User: A tryptophan in a loop, flanked by isoleucine and leucine, is the most distinctive residue of this site on a YD repeat-containing protein from Chryseobacterium.

The target is: MKKLFYFLFVLGIISCSTNSNDMLENQQLSTDLEPNKAFVHYIEFPKLASLQPSWYYTFDYQNGKLVRMTGKFVKSESIWLPDSFYPDSFTTLSYNNNQTEVKYSNDTYPTIVYTMENDKPKKAELYNQFNELITVKNYTYESGKIKVYSKTYTFETYYTYYFDSNNNLIKSEKLEKAGGLDKTLTTTTYSNFDNSKNPFKKLYLLNDNFYEKSLSSNNYRKTNYIIQNLENPQSLPGNGNHEWTYQYDSDGHVKLYHPL

The starting minibinder, 84 residues long, is: MLSREEKKKALLKELEEIIKESKGKDDDELGWLVYKYLEKNGFDPGVFTPKLYKEIVKNAKDAEDLLDILAKHIPEFREFSDLF

Predicted starting complex, target first:
């Protein structure tokens, strides 16, 4: 049954539009891919010493929409806390009219309630285990841009995602403020695009990392970022980059899980 | 591999840098630095609750206070706190 539904998705690939609204509308159409498994390192950047072939997510779909991800990766940049993967932890998605609820199997993690409009998020509300609203996100869609405003207490984050005429994500900006003061500006550029359909399109509601991964029409294989400390503009900016490759099947689709 | 004691020392050193950087600045600076520290280490943003924020700003005077406050709210820190 799922293979028949998957074939219906493949039929619509060529109809993708060149603007950000059309790209997001195509996320909800039957043309988007439904990967069943993905190695963690295709979404996250684990420490090199932590790379493991047993670290992979599993995804389940119903009626053309993601309903479950099994597996949880926890990244750490500190030496006292290793990267970890919990294969039995899971995230569920429930769809009711214009709302989508995202719940984690460990109830100490927040529940996300999305308000959807035209099959795109309009607002996200994060509730903690005590049912307290901790974060509100508001999404604005413009030609060639997506803007996301996020507020947690006095911490505000302004995201802007920039798209080219092929609906590929080419740049993002993340402005962070606390107590009304500018703290950090992170600018990320995305490059080395393939010509293949983005396999992450249906995974966009899981979390911010999957959301960003889902935005581009084709797959970028390189990122560069610059982090500016706005409180001390005399300091040298931080920077970094990541570059990787994908494997492709005989249809030219990205393989997110494969024998090593 | 780091022992528990080596992990605790590294953790306390990182928290001490947060406390040091926050000194002489407004109340939001310590909260912001802890929020970023948690994000950098892969903690879900929902663990940074309003109650945790308020306890940090009001009560964290040094790295051990901060550790004890974090451990009260976030299980991964409990193994290193003398309160648990």

How should I read the results of each swap?

Expert: All structures and binding effects here are model predictions, not experimental findings. Each step is built on the current lead and compared with it. Swapped residues are always the binder's, and the partners they touch are the target's.

User: E14, in helix 1, hydrogen-bonds to S78 and W80. Would E14->R be worth keeping?

Expert: No, predicted binding declines sharply, and the model cannot place the binder reliably. Glutamate accepts hydrogen bonds, whereas the longer, positive arginine mainly donates them, so it probably cannot serve this loop.

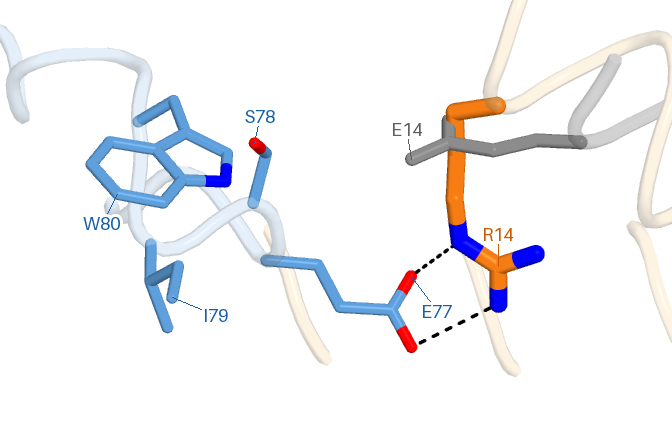
E14->R beside target E77, S78, I79 and W80, with the old side chain gray, the new one orange and target residues blue. These views use one predicted model apiece and draw its polar contacts as dashes; the text follows the consensus of the predictions, so the two can differ.

User: N41, in helix 2, hydrogen-bonds to S76, S78 and the backbone of E77 and S78. Would N41->R disrupt binding?

Expert: Yes, predicted binding weakens. Arginine reaches V74 and the K75 backbone instead, and the binder shifts, losing some contacts with I79 and W80. A compact amide seems to fit this loop better.

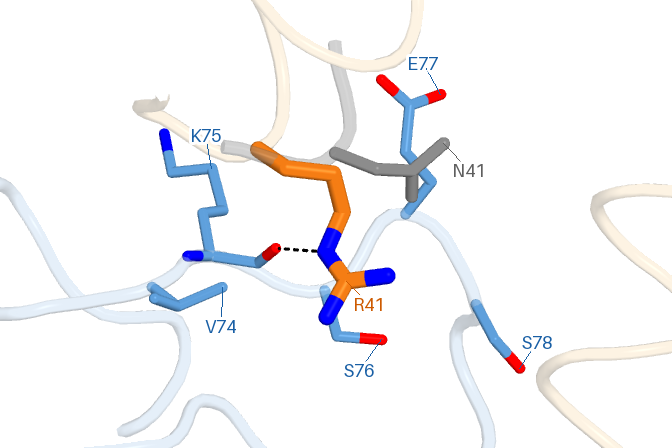
N41->R near target V74 through S78.

User: In helix 2, G31 grazes F155, and K40 rests against E77 with a backbone hydrogen bond. Y53, in helix 3, lies on F155. Does a variant with G31->P, K40->R and Y53->F lose affinity?

Expert: No, it gains predicted affinity and becomes the current lead. All three keep much the same contacts, while binder T49 loses its hydrogen bond to Y153. The contacts don't explain the gain, and no single swap can take credit.

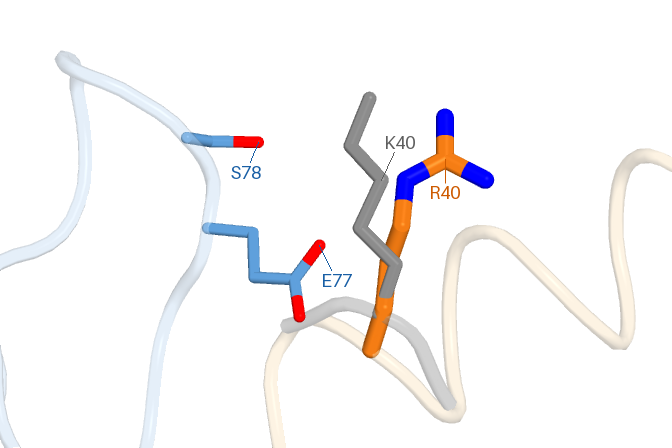
K40->R beside target E77 and S78.

User: K36, in helix 2, forms a salt bridge with E176 near K174. N41 holds the S76–S78 loop and touches L81, and P50, in helix 3, meets Y153. How do K36->N, N41->Y and P50->W fare together?

Expert: Far worse in the prediction, with no dependable placement on the target. Losing the salt bridge, replacing the amide or adding bulk could each be responsible.

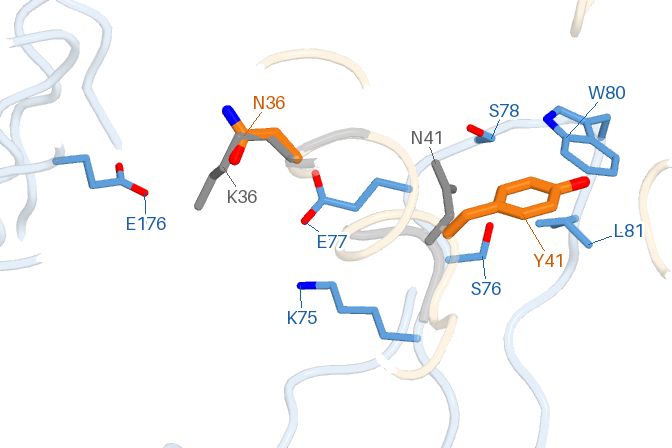
N41->Y and K36->N, overlaid on the current lead's pose, with target K75–S78, W80, L81 and E176.

User: E29, in helix 2, forms a salt bridge with K183 but sits near the like-charged E231. Does E29->P bind more tightly or more loosely?

Expert: More loosely, the model predicts. Proline only brushes K183, and although binder D27 picks up the salt bridge, D28 loses T154 and G179. Proline may remove a useful charge while also reshaping the start of the helix.

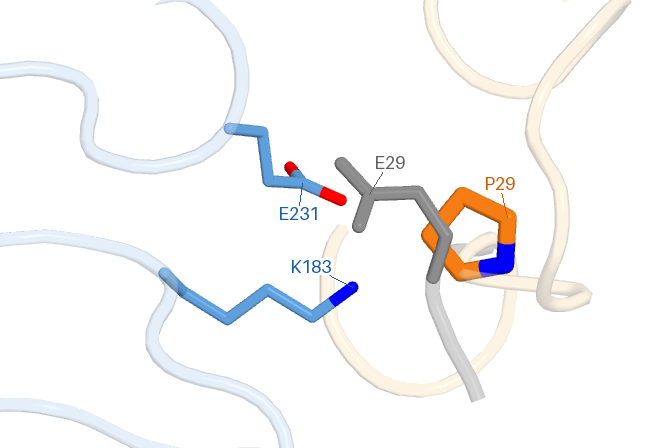
E29->P with target K183 and E231.

User: Next door, D28 hydrogen-bonds to T154 and nestles against A178 and G179. Is the binder worse after D28->A?

Expert: Yes, it is expected to bind worse. Alanine makes only faint contact with T154, F155 and G179. Its methyl group cannot hydrogen-bond, which may matter in this version of the binder.

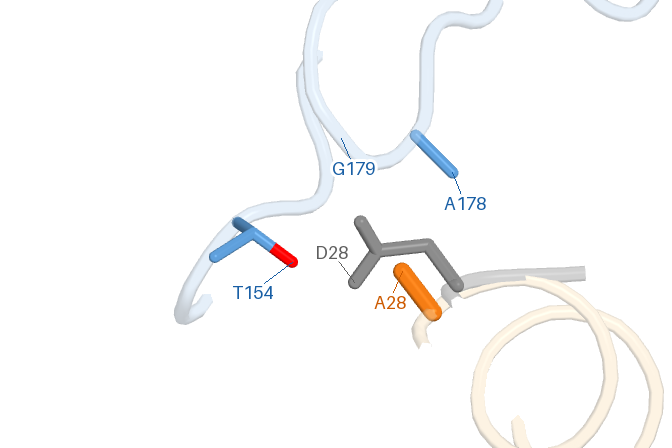
D28->A with target T154, A178 and G179.

User: D44, in the loop after helix 2, leans on Y109 and P110. Is D44->N worth adopting?

Expert: Yes, predicted binding improves, making this the current lead. Asparagine hydrogen-bonds to the side chain and backbone of T108 and still touches Y109, which binder P45 now meets too. The likely advantage is that an amide can donate hydrogen bonds, which the similarly sized carboxylate cannot.

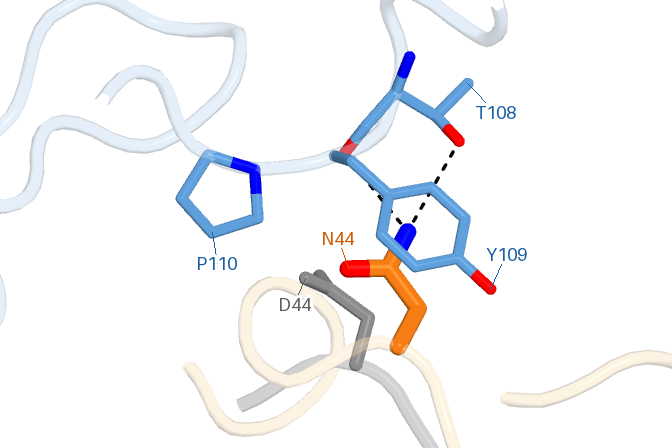
D44->N with target T108, Y109 and P110.

User: V57, in helix 3, has no consistent contact with the target. Would V57->E disrupt binding?

Expert: No, it enhances predicted binding and joins the current lead. The glutamate merely skims Y153. Elsewhere, binder P31, F43 and F53 gain contacts with F155, W80 and Y153 respectively, while backbone hydrogen bonds to K75, E77 and Y153 disappear. Any benefit is probably indirect.

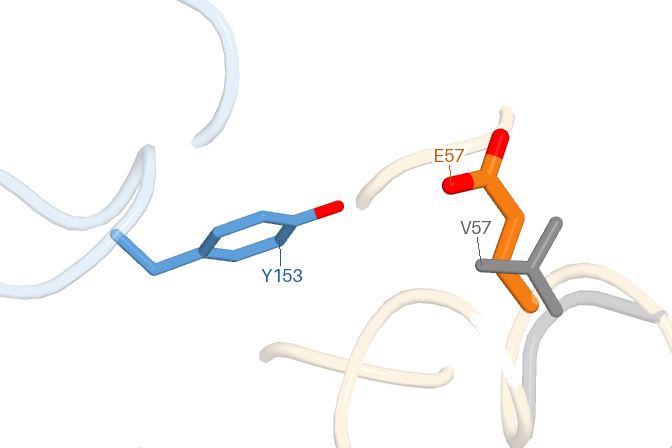
V57->E near target Y153.

User: F53 now lies against both Y153 and F155. Does F53->E cost affinity?

Expert: Yes, much predicted affinity is lost. Glutamate hardly reaches T154 and F155, and binder P31 also leaves F155. This aromatic patch accommodates tyrosine or phenylalanine, so it probably favors a ring over a carboxylate that prefers water.

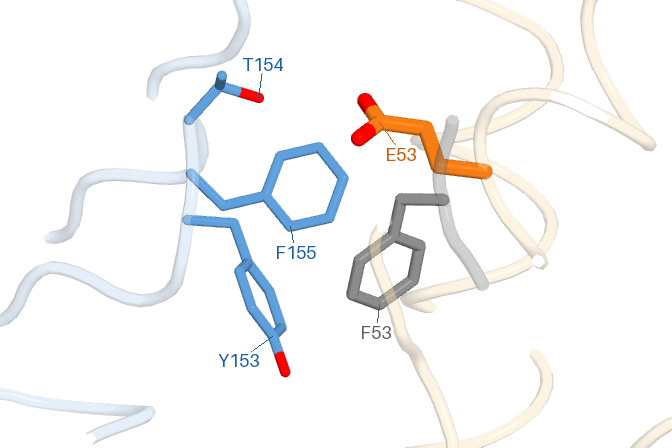
F53->E with target Y153, T154 and F155.

User: E29 still pairs with K183. F48, in a loop, lightly touches I134 and T152, and F77, in helix 5, rests on W80. How does a variant with E29->N, F48->Y and F77->K fare?

Expert: It fares far worse in the model. N29 hydrogen-bonds to K183 and Y48 settles against T152, but K77 makes no lasting target contact. Uncovering W80 and giving up the salt bridge are plausible causes, though this step cannot separate them.

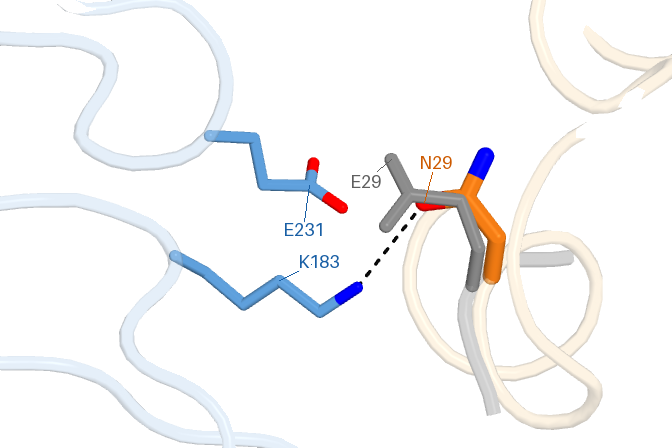
E29->N with target K183 and E231.

User: P45, in the loop after helix 2, sits against Y109 and P110. Is binding tighter or looser with P45->L?

Expert: Looser, by prediction. Leucine leaves both partners and just brushes I134. Proline's rigid ring probably both shapes the loop and fits against the tyrosine, which a flexible hydrophobic side chain fails to reproduce.

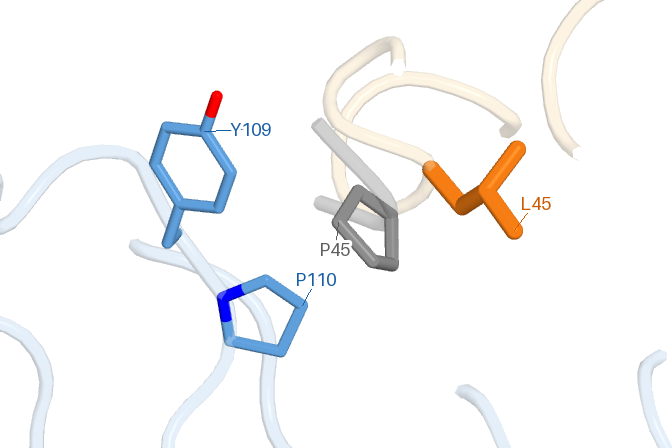
P45->L with target Y109 and P110.

User: L2, at the N-terminus, grazes I79 and W80. E29 pairs with K183, and Y35, in helix 2, covers T152 and F155. Is the binder worse after L2->F, E29->I and Y35->L?

Expert: Yes, predicted binding is much worse. F2 only skims I79, I29 touches A178 and K183, and L35 keeps F155 but not T152. Both E29's and binder D26's salt bridges to K183 are gone. Lost charge pairing or the missing tyrosine ring may be responsible, but neither is isolated.

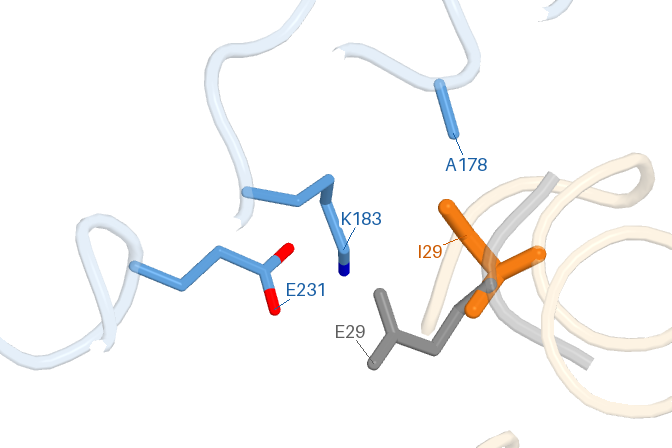
E29->I with target A178, K183 and E231.

User: L2 grazes I79 and W80, P31 meets F155, and F77 rests on W80. Would L2->F, P31->L and F77->W be worth keeping together?

Expert: No, computed binding declines. F2 reaches W80 and L31 keeps F155, but W77 hardly touches W80, and binder Y37 and F43 lose it too. Extra bulk may unsettle the cluster around the target's tryptophan, though blame can't be assigned to one swap.

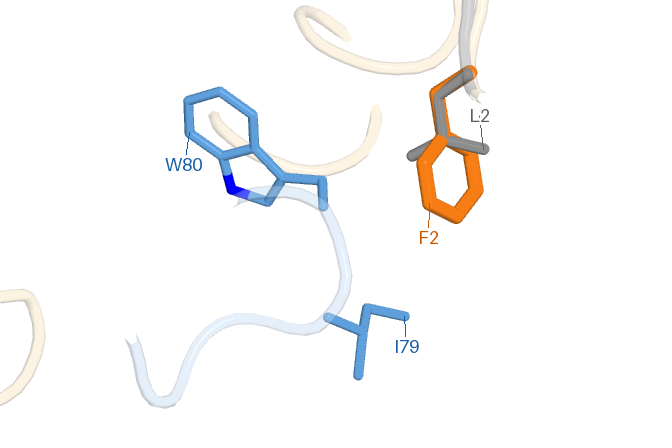
L2->F with target I79 and W80.

User: In the current lead, D28 still hydrogen-bonds to T154 and touches A178 and G179. Would D28->A disrupt binding here?

Expert: No, predicted binding looks about the same, so the current lead stays. Alanine keeps A178, while binder E57 gains a hydrogen bond to Y153 and G42 regains its backbone bond to K75. These may offset the loss, suggesting that D28's value depends on the rest of the binder.

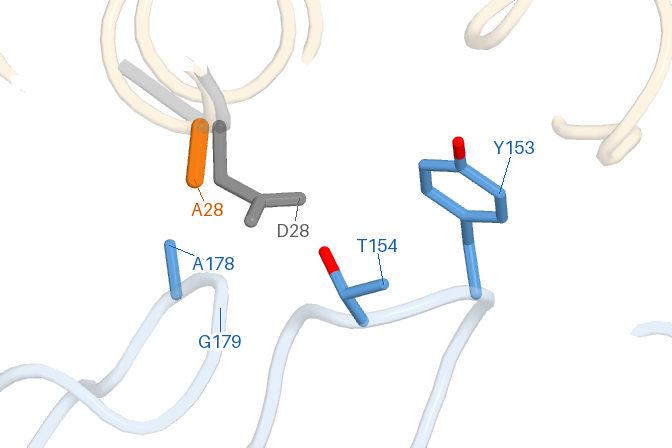
D28->A with target Y153, T154, A178 and G179.

User: Which design is best overall?

Expert: The one carrying G31->P, K40->R, D44->N, Y53->F and V57->E. It is predicted to bind far better than the start, with a confidently modelled interface.

Its sequence is: MLSREEKKKALLKELEEIIKESKGKDDDELPWLVYKYLERNGFNPGVFTPKLFKEIEKNAKDAEDLLDILAKHIPEFREFSDLF

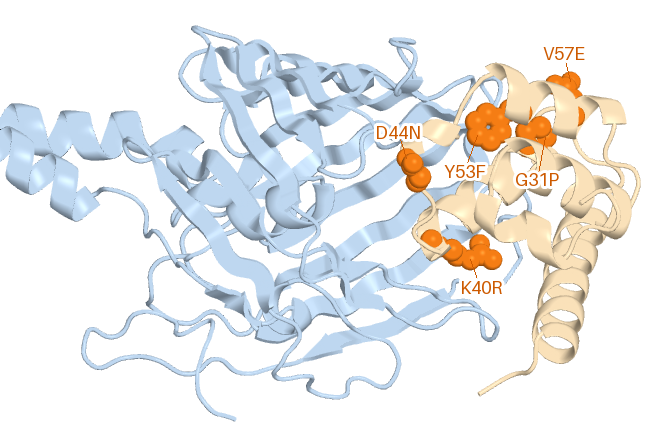
The whole final complex, with the target pale blue, the binder pale orange and side chains that differ from the start as orange spheres.

User: What does this target want from a binder?

Expert: The predictions favor hydrophobic cover for target W80, supplied by binder L11, F43, F77 and F80. The loop around it suits an acceptor at binder position 14 and a small amide at 41.

Target Y153 and F155 favor rings, most clearly at binder position 53, with W32 and Y35 also covering F155. The target's T108–P110 loop prefers asparagine at 44 and proline at 45. Binder E29 and K36 pair with target K183 and E176, and every variant replacing either is predicted to be weaker, though most carry other swaps. Glutamate at 57 is favored, while aspartate at 28 matters only in some settings.

The predictions argue against arginine at 14 or 41, glutamate at 53, proline at 29 and leucine at 45, and, less certainly, against disturbing the residues around W80.